# Editing an antibody Fv against a Pseudoclavibacter acyl carrier protein

The starting design is an antibody Fv with no confidently placed position on its target, an acyl carrier protein from an unclassified Pseudoclavibacter. Every structure and binding effect here is a computed best guess, and none has been measured.

Target sequence: MTQATRSAIQASLIELVQDEFLDGDEELTHETPLLEWGVLKSIELTRLVNFIETEYRVRVPAEAVIAENMRDINAISSLVENLLAVPASK

Starting design: VH: QVQLQQSGAELARPGASVKLSCKASGYTFDRGWMNWVKQRTGQGLEWIGEINARDDLWYYNEKFKGKATLTADKSSSTAYMQLSSLTSEDSAVYFCTRPRALRGSVGHGLVYWGQGTLVTVSA VL: QAVVTQESALTTSPGETVTLTCRSSTGAVGDDYDANWVQEKPDHLFTGLIGGTSKRVPGVPARFSGSLIGDKAALTITGAQTEDEAIYFCALRHSNTLVFGGGTKLTVL

Co-folded model of the target and the binder:
Amino acid sequence: MTQATRSAIQASLIELVQDEFLDGDEELTHETPLLEWGVLKSIELTRLVNFIETEYRVRVPAEAVIAENMRDINAISSLVENLLAVPASK
Amino acid sequence: QVQLQQSGAELARPGASVKLSCKASGYTFDRGWMNWVKQRTGQGLEWIGEINARDDLWYYNEKFKGKATLTADKSSSTAYMQLSSLTSEDSAVYFCTRPRALRGSVGHGLVYWGQGTLVTVSA
Amino acid sequence: QAVVTQESALTTSPGETVTLTCRSSTGAVGDDYDANWVQEKPDHLFTGLIGGTSKRVPGVPARFSGSLIGDKAALTITGAQTEDEAIYFCALRHSNTLVFGGGTKLTVL
Repeated sequence: MTQATRSAIQASLIELVQDEFLDGDEELTHETPLLEWGVLKSIELTRLVNFIETEYRVRVPAEAVIAENMRDINAISSLVENLLAVPASK
Repeated sequence: QVQLQQSGAELARPGASVKLSCKASGYTFDRGWMNWVKQRTGQGLEWIGEINARDDLWYYNEKFKGKATLTADKSSSTAYMQLSSLTSEDSAVYFCTRPRALRGSVGHGLVYWGQGTLVTVSA
Repeated sequence: QAVVTQESALTTSPGETVTLTCRSSTGAVGDDYDANWVQEKPDHLFTGLIGGTSKRVPGVPARFSGSLIGDKAALTITGAQTEDEAIYFCALRHSNTLVFGGGTKLTVL
């Protein structure tokens, strides 16, 4: 059984962004506009993708690294949920 | 320094269940994946599955679905594996193993290994 | 389920370079795989050597390296030593599935 809850995904992503990109800033929410505010630039996006792949045992396709998917924790969480729902390819 | 201390040897009858434990020390239990591995005498290794207690995820080798159940208790830094409906095919040494916990992330590899728990199933 | 295949046995000599390989029945071992290498010495003494295909575990001697060669994962021991005599397992991760190979017995004479 491989079911992560939306709540657990959001909590882990919030912790990653707070601790790695915002130096522990506790005002981050799942609606904080990460791209608009410049929190996620190329280095941070690479680290975020690596975290998602190792934490959830999924692959993030290059075409999924787009603004629609990366704008805030809500969008990133939806991407992770979608990737978890797809069986691993051969 | 991470150490994985596994529970002691088990002697069980066919049809019974056993629950093995793997206690982590050295502070990093709640991040990353704890893996379980089976080694029958004179045989290679089989991956049983893995659990990530922080994100409530688990994956099983299909061969072990229904046989093994992985759980974890974050408060005691202990991972568990229950083996059910035991048969002689379940007699083996079972290991827990995990990657390094890196600063805010999950490392690669099967780095830390427990000492193994012998399970013997006999009538 | 995929079958992961390793050489069953290899013999080398001290100072020689030896390469162990690891292939998957489902296709080429590419960058969508995470290859892990583990050493087993007598009495079930397991040591992780390589993870992430090429990332050496801290404390592992520099003579051990991991890579992809052709369609396979590879463990190379550059300048083998007598203490390197052991059984070497690869484990290939593809997404959420990890599969062990059968192990390679390395003899150093």

Numbering runs sequentially along each chain, without an antibody scheme. Binder residues are marked heavy or light, and the starting design serves as the current lead until a variant improves on it.

## 1. Heavy R31K + heavy R103K + light H94A

This variant is predicted to be damaging. It swaps arginine for lysine in CDR-H1 and CDR-H3, preserving charge, and trims a CDR-L3 histidine. Neither it nor the start docks convincingly, so contacts cannot explain the decline.

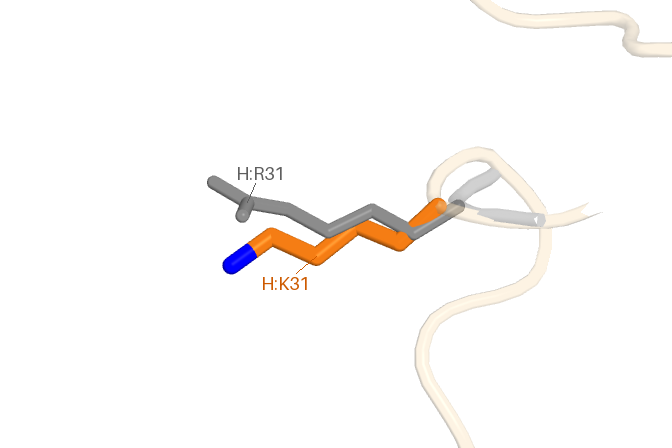
Heavy R31K, with the old binder laid onto the new pose, old side chain gray and new orange; no target residue (blue in these close-ups) is near enough to draw. The close-ups each come from a single predicted structure, whose polar contacts are dashed; only those that persist from model to model count as bonds in the text.

## 2. Heavy R31V + heavy N52D + heavy D55F

Together these edits are predicted to be damaging. CDR-H1 loses a positive charge, while CDR-H2 moves a carboxylate and acquires an aromatic ring. The Fv still finds no dependable pose.

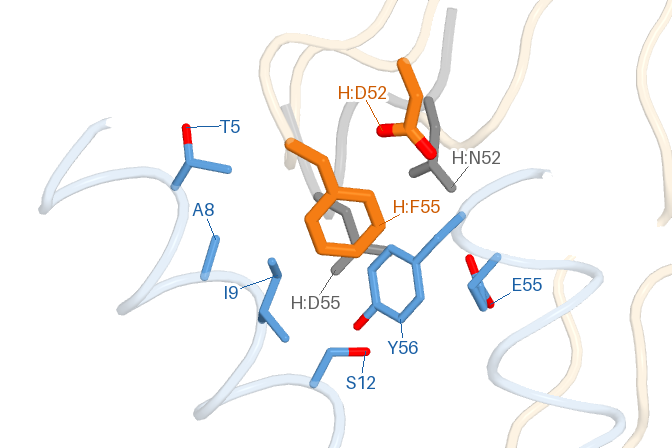
Heavy D55F and heavy N52D with target T5, A8, I9, S12, E55 and Y56.

## 3. Heavy Y59H + heavy R103P

The prediction for this pair is damaging. A CDR-H2 ring shrinks, and proline removes a charge while constraining the CDR-H3 backbone. Placement remains too uncertain to offer a structural reason.

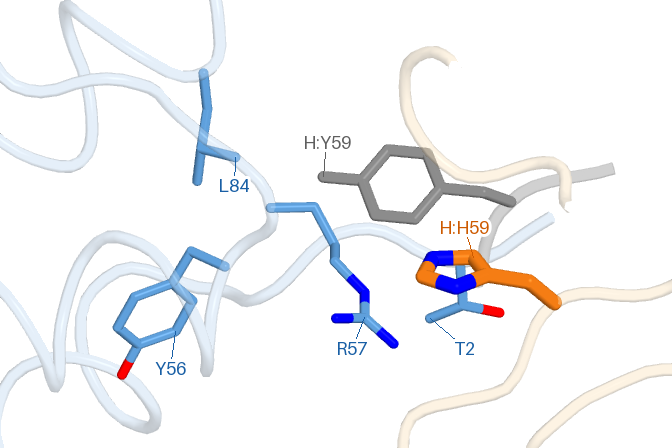
Heavy Y59H with target T2, Y56, R57 and L84.

## 4. Heavy R103K + light D32Y

This combination is predicted to be damaging. Lysine in CDR-H3 and a ring replacing a CDR-L1 acid leave the Fv without a settled site, so there are no contacts to compare.

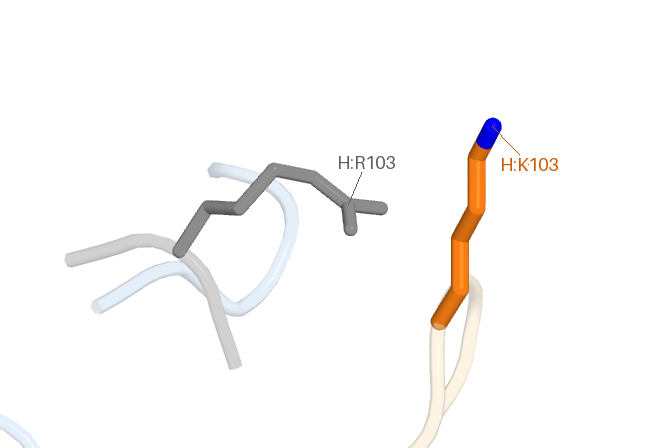
Heavy R103K, with the old binder laid onto the new pose and no target residue close enough to draw.

## 5. Heavy D55Y + light N96R

These edits are predicted to be strongly advantageous, and the variant becomes the current lead. Where there was no reliable pose, there is now a defined interface.

Heavy Y55, in CDR-H2, lies against target A8, I9, S12, E55 and Y56, all helical residues. It hydrogen bonds to target S12 and E55, and through its backbone to target T5. Tyrosine plausibly suits this mixed patch by offering both a nonpolar face and a hydroxyl, whereas aspartate would bring like charge near target E55.

Light R96, in CDR-L3, rests against target R57 and A88 and hydrogen bonds to the backbone of target R57, L83, L84 and V86. Carbonyls at the end of a helix are natural partners for a guanidinium, which reaches farther than asparagine can. The edits arrive together, so neither earns the credit alone.

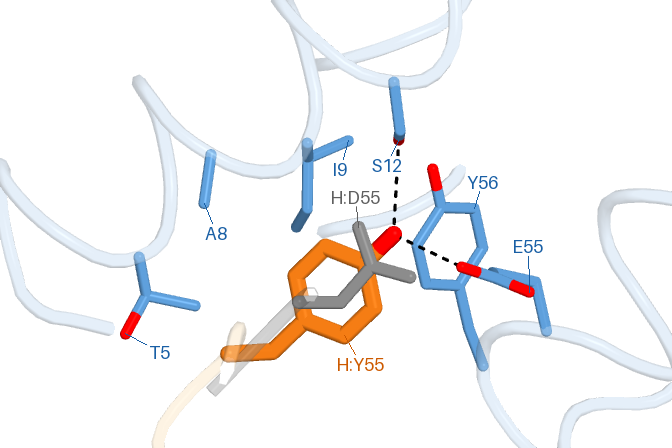
Heavy D55Y with target T5, A8, I9, S12, E55 and Y56.

## 6. Heavy Y55T + heavy G104L + heavy S105H

The variant is predicted to be severely damaging. Heavy T55 still touches target E55 and Y56, but gives up the tyrosine's hydrogen bonds and its packing on target A8, I9 and S12. In CDR-H3, heavy 104 trades a graze of target F51 for contact with target E20, which heavy H105 also brushes. Threonine is probably too short to span the patch, though losing a flexible glycine may also matter.

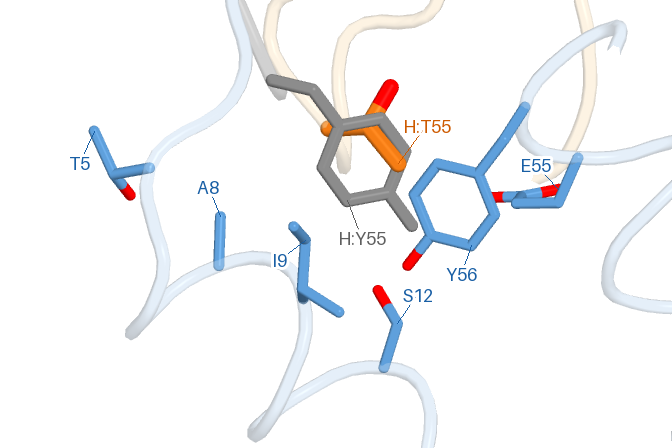
Heavy Y55T with target T5, A8, I9, S12, E55 and Y56.

## 7. Heavy E50K + heavy Y59E + light D31Y

Here the predicted effect is heavily damaging, and the pose becomes unreliable. In the current lead, CDR-H2 holds target R57 with a salt bridge from heavy E50 and packing from heavy Y59, while light D31 has no lasting contact. Reversing the charge and removing the ring likely dismantles that arginine's seat.

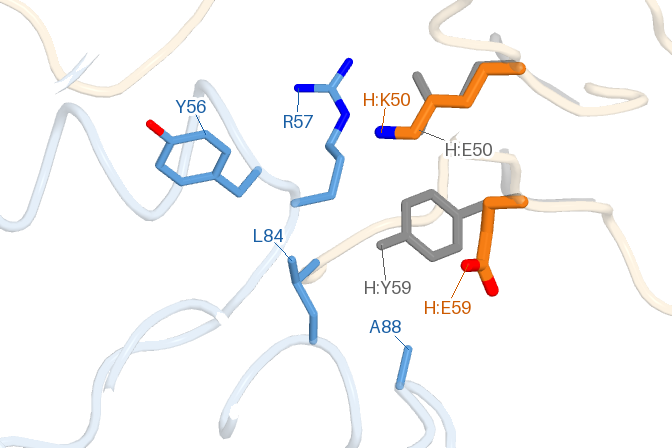
Heavy Y59E and heavy E50K, laid onto the earlier design's pose, with target Y56, R57, L84 and A88.

## 8. Heavy W33F + heavy N52H

This pair is predicted to be damaging. Heavy W33, in CDR-H1, hydrogen bonds to the backbone of target E55 and covers target Y56 and R57. Phenylalanine, smaller and lacking the indole NH, keeps only the R57 contact. Heavy 52 just grazes target E55 either way. New CDR-H2 contacts with target Y56 evidently do not compensate.

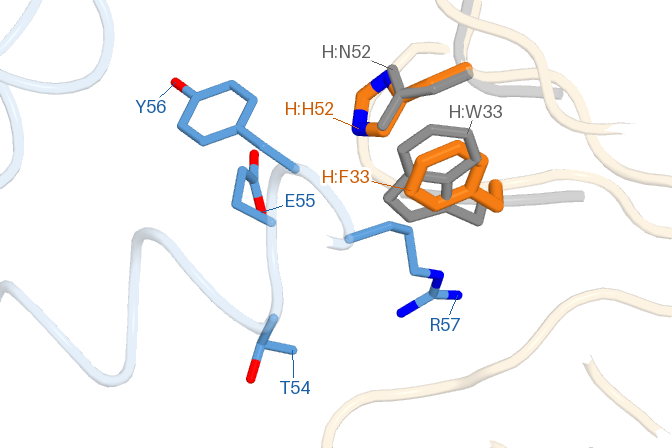
Heavy W33F and heavy N52H with target T54, E55, Y56 and R57.

## 9. Heavy E50S + heavy R54W + light R96Y

These edits are predicted to be severely damaging, leaving no trustworthy pose. They remove the salt bridges from heavy E50 to target R57 and from heavy R54 to target E15, along with the guanidinium at light 96 that engages the target backbone. Neutral side chains apparently cannot substitute, but the individual costs are inseparable.

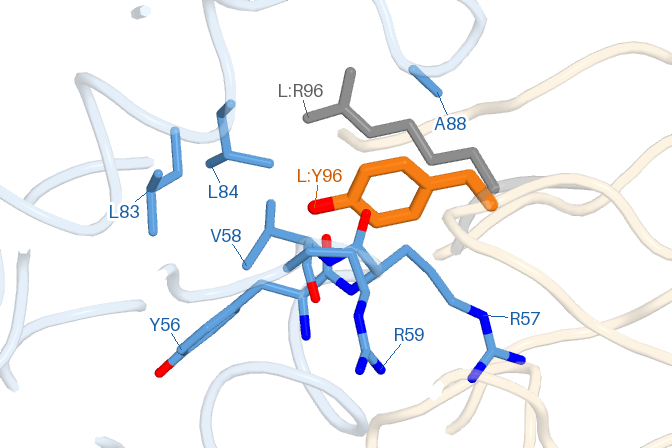
Light R96Y, laid onto the earlier design's pose, with target Y56, R57, V58, R59, L83, L84 and A88.

## 10. Heavy Y55H + heavy V106T

Damaging is the prediction for this variant. Heavy H55 keeps hydrogen bonds to target S12 and E55 and adds bonds to target A4 and Y56, but loses the T5 bond and the packing on I9 and S12. In CDR-H3, heavy 106 moves from target T54 and E55 to N50. Light R96 also releases the backbone of target L83 and V86. Polar contacts at heavy 55 may not replace tyrosine's fuller fit.

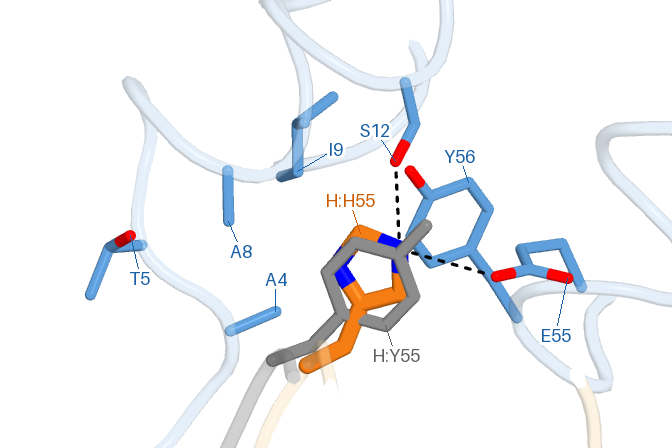
Heavy Y55H with target A4, T5, A8, I9, S12, E55 and Y56.

## 11. Heavy H108N + light D34I + light H94Y

The combination is predicted to be advantageous and becomes the current lead. Light 94, previously without a persistent partner, now lies against target R59, S89 and K90. A tyrosine ring is a good surface for long basic side chains. Heavy N108, in CDR-H3, hydrogen bonds to target R57, where histidine only brushed target T54. Light 34 makes no regular contact in either form, but nearby light D32 gains a salt bridge to target K90. Any of the edits could contribute.

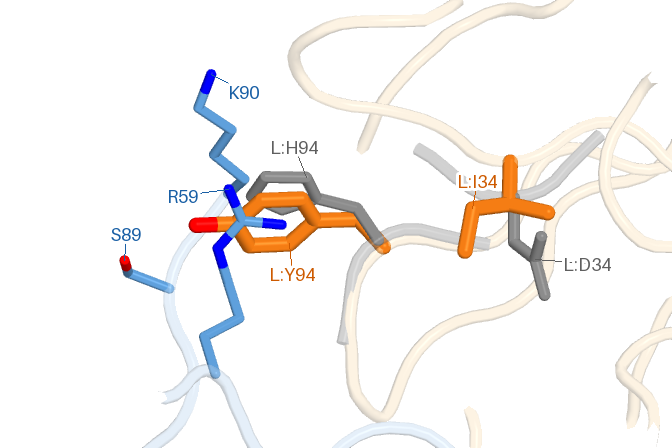
Light H94Y and light D34I with target R59, S89 and K90.

## 12. Light D32T

This edit is predicted to be tolerated, with essentially no change, and the current lead stays. Threonine loses the salt bridge to target K90 and forms nothing lasting in its place. That lysine is the last residue of the target chain, so the pairing is probably exposed, mobile and worth little.

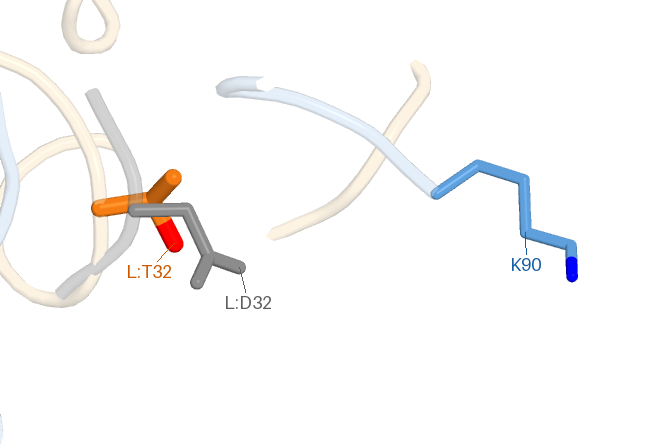
Light D32T with target K90.

## 13. Heavy G107K + light D32E + light S95H

Prediction marks this variant as strongly damaging. Light S95, in CDR-L3, hydrogen bonds to the backbone of target R57. Histidine keeps the packing on target R59 but bonds to that residue instead, and light Y94 loses contact with target S89. Light E32 drops the apparently dispensable bridge to target K90. Crowding at light 95 is a plausible cause, although heavy K107, with no stable target contact, could disturb CDR-H3 by replacing a glycine.

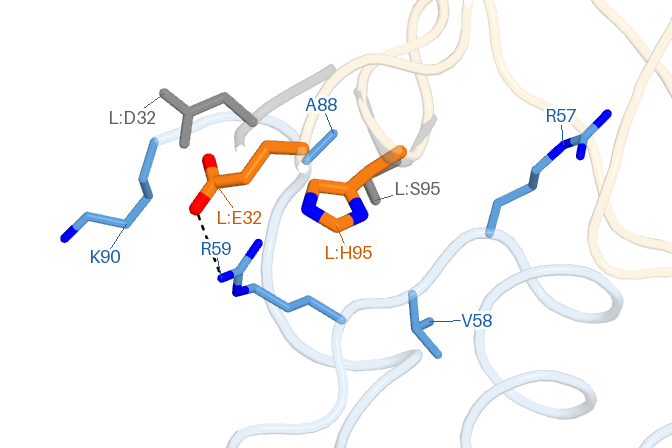
Light S95H and light D32E with target R57, V58, R59, A88 and K90.

## 14. Heavy Y59V + light Y94E

A large damaging effect is predicted. Heavy V59 still contacts target R57, but light E94 only skims target R59, abandoning the ring's packing on target R59, S89 and K90. The light D32 salt bridge goes too. An acid looks complementary to these basic residues, yet forms no bridge, suggesting that aromatic surface matters more at one or both positions.

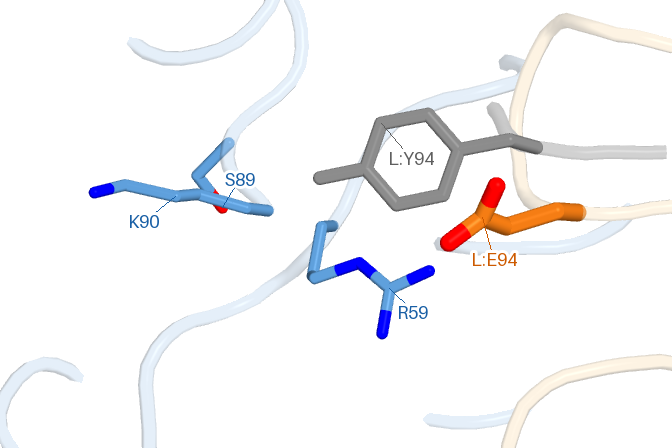
Light Y94E with target R59, S89 and K90.

## 15. Heavy L102E

This single edit is predicted to be advantageous, giving a new current lead. Neither side chain at this CDR-H3 position contacts the target consistently. Elsewhere, heavy Y55 gains a hydrogen bond to target Y56 and heavy R103 packs against target D19, while heavy N108 loses its bond to target R57. Those gains also appear in damaging variants 13 and 14, so contacts do not explain the improvement. Glutamate may simply suit the loop's surroundings better.

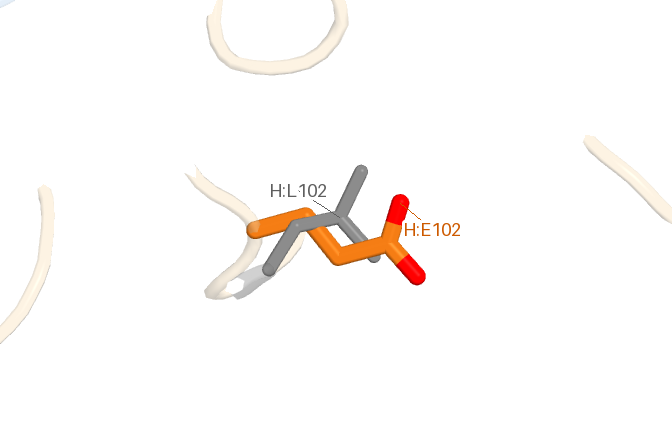
Heavy L102E, with no target residue close enough to draw.

## 16. Heavy Y59E + light D32S

The pair is predicted to be damaging. Heavy Y59 covers target R57 and hydrogen bonds to the backbone of target Y56, whereas glutamate merely grazes target A88. Packing also lapses between heavy E50 and target R57, and between light Y94 and target R59. Light S32 loses the bridge to target K90, but that loss was tolerated in variant 12, making the missing ring the likelier cause.

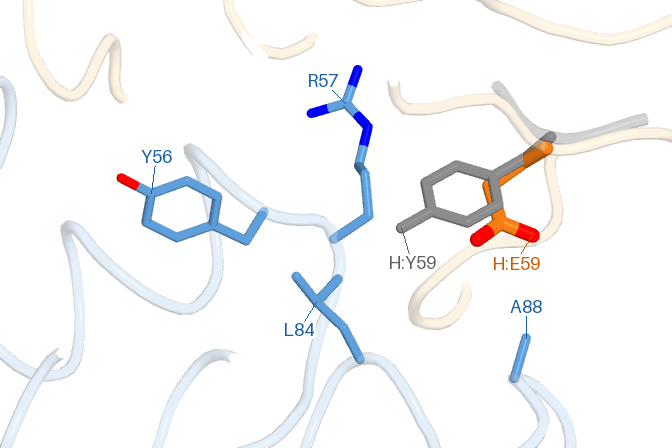
Heavy Y59E with target Y56, R57, L84 and A88.

## 17. Heavy R54H + light Y33Q + light Y94R

Taken together, these edits are predicted to be damaging. Heavy H54, shorter and mostly neutral, loses the salt bridge to target E15 and only brushes target A8 and S12. Light R94 keeps contact with target K90 but not R59, and brings positive charge to a basic patch. Light S95 also slips off target R59, and light Q33 gives up a faint touch on target K90. The losses on both chains may add up.

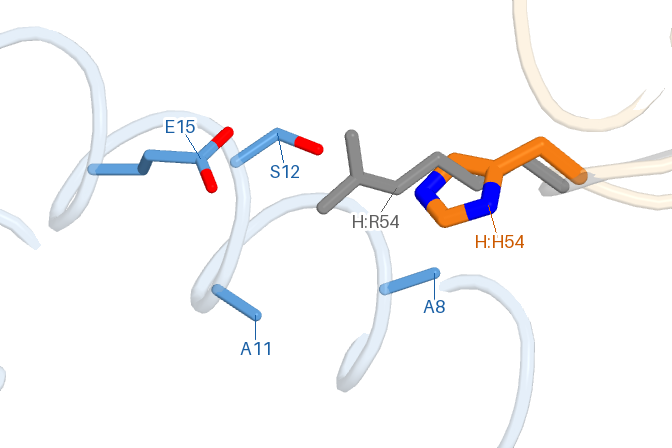
Heavy R54H with target A8, A11, S12 and E15.

## 18. Heavy T28D + light D32G

These edits are predicted to be tolerated, making no clear difference, and are not carried forward. Heavy 28, in CDR-H1, has no persistent contact before or after. Light G32 loses the bridge to target K90 and grazes target R59, while light D31 and light Y33 pick up contacts with that lysine. Again the salt bridge seems optional.

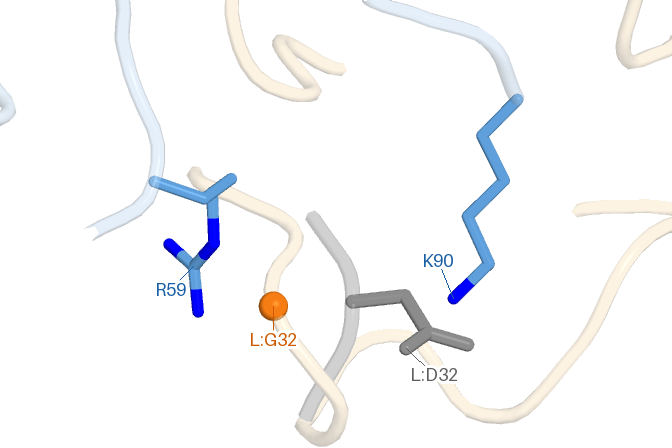
Light D32G with target R59 and K90.

## The final design

The best design overall is variant 15, with a confident modelled interface and a large predicted gain over the start. It carries heavy D55Y + heavy L102E + heavy H108N + light D34I + light H94Y + light N96R.

Final design: VH: QVQLQQSGAELARPGASVKLSCKASGYTFDRGWMNWVKQRTGQGLEWIGEINARYDLWYYNEKFKGKATLTADKSSSTAYMQLSSLTSEDSAVYFCTRPRAERGSVGNGLVYWGQGTLVTVSA VL: QAVVTQESALTTSPGETVTLTCRSSTGAVGDDYIANWVQEKPDHLFTGLIGGTSKRVPGVPARFSGSLIGDKAALTITGAQTEDEAIYFCALRYSRTLVFGGGTKLTVL

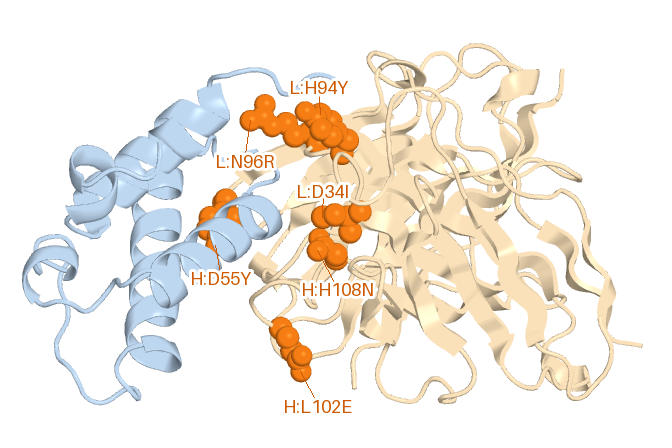
The whole final complex, target pale blue and binder pale orange, with side chains that differ from the start as orange spheres.

## What this target wants

The predictions favor tyrosine at heavy 55, bridging target A8, I9 and S12 to target E55 and Y56, together with arginine at light 96 against the backbone of target R57, L83, L84 and V86. Target R57 is the hub. It sits among heavy W33, heavy Y59 and the carboxylate of heavy E50, with small light S95 bonding to its backbone.

Around that core, the modelled interface pairs heavy R31 and heavy R54 with target E15, and heavy R103 with target D19 and E20. The basic patch at target R59 and K90 appears to prefer tyrosine at light 94 over either charge. Glutamate is favored over leucine at heavy 102, for reasons the contacts leave open, while light 32 can do without its acid.

Most edits come in groups, so the warnings are inferences. The predictions argue against shrinking the interface aromatics, removing the charges at heavy 50, heavy 54 or light 96, enlarging light 95, and putting bulky residues in place of CDR-H3 glycines.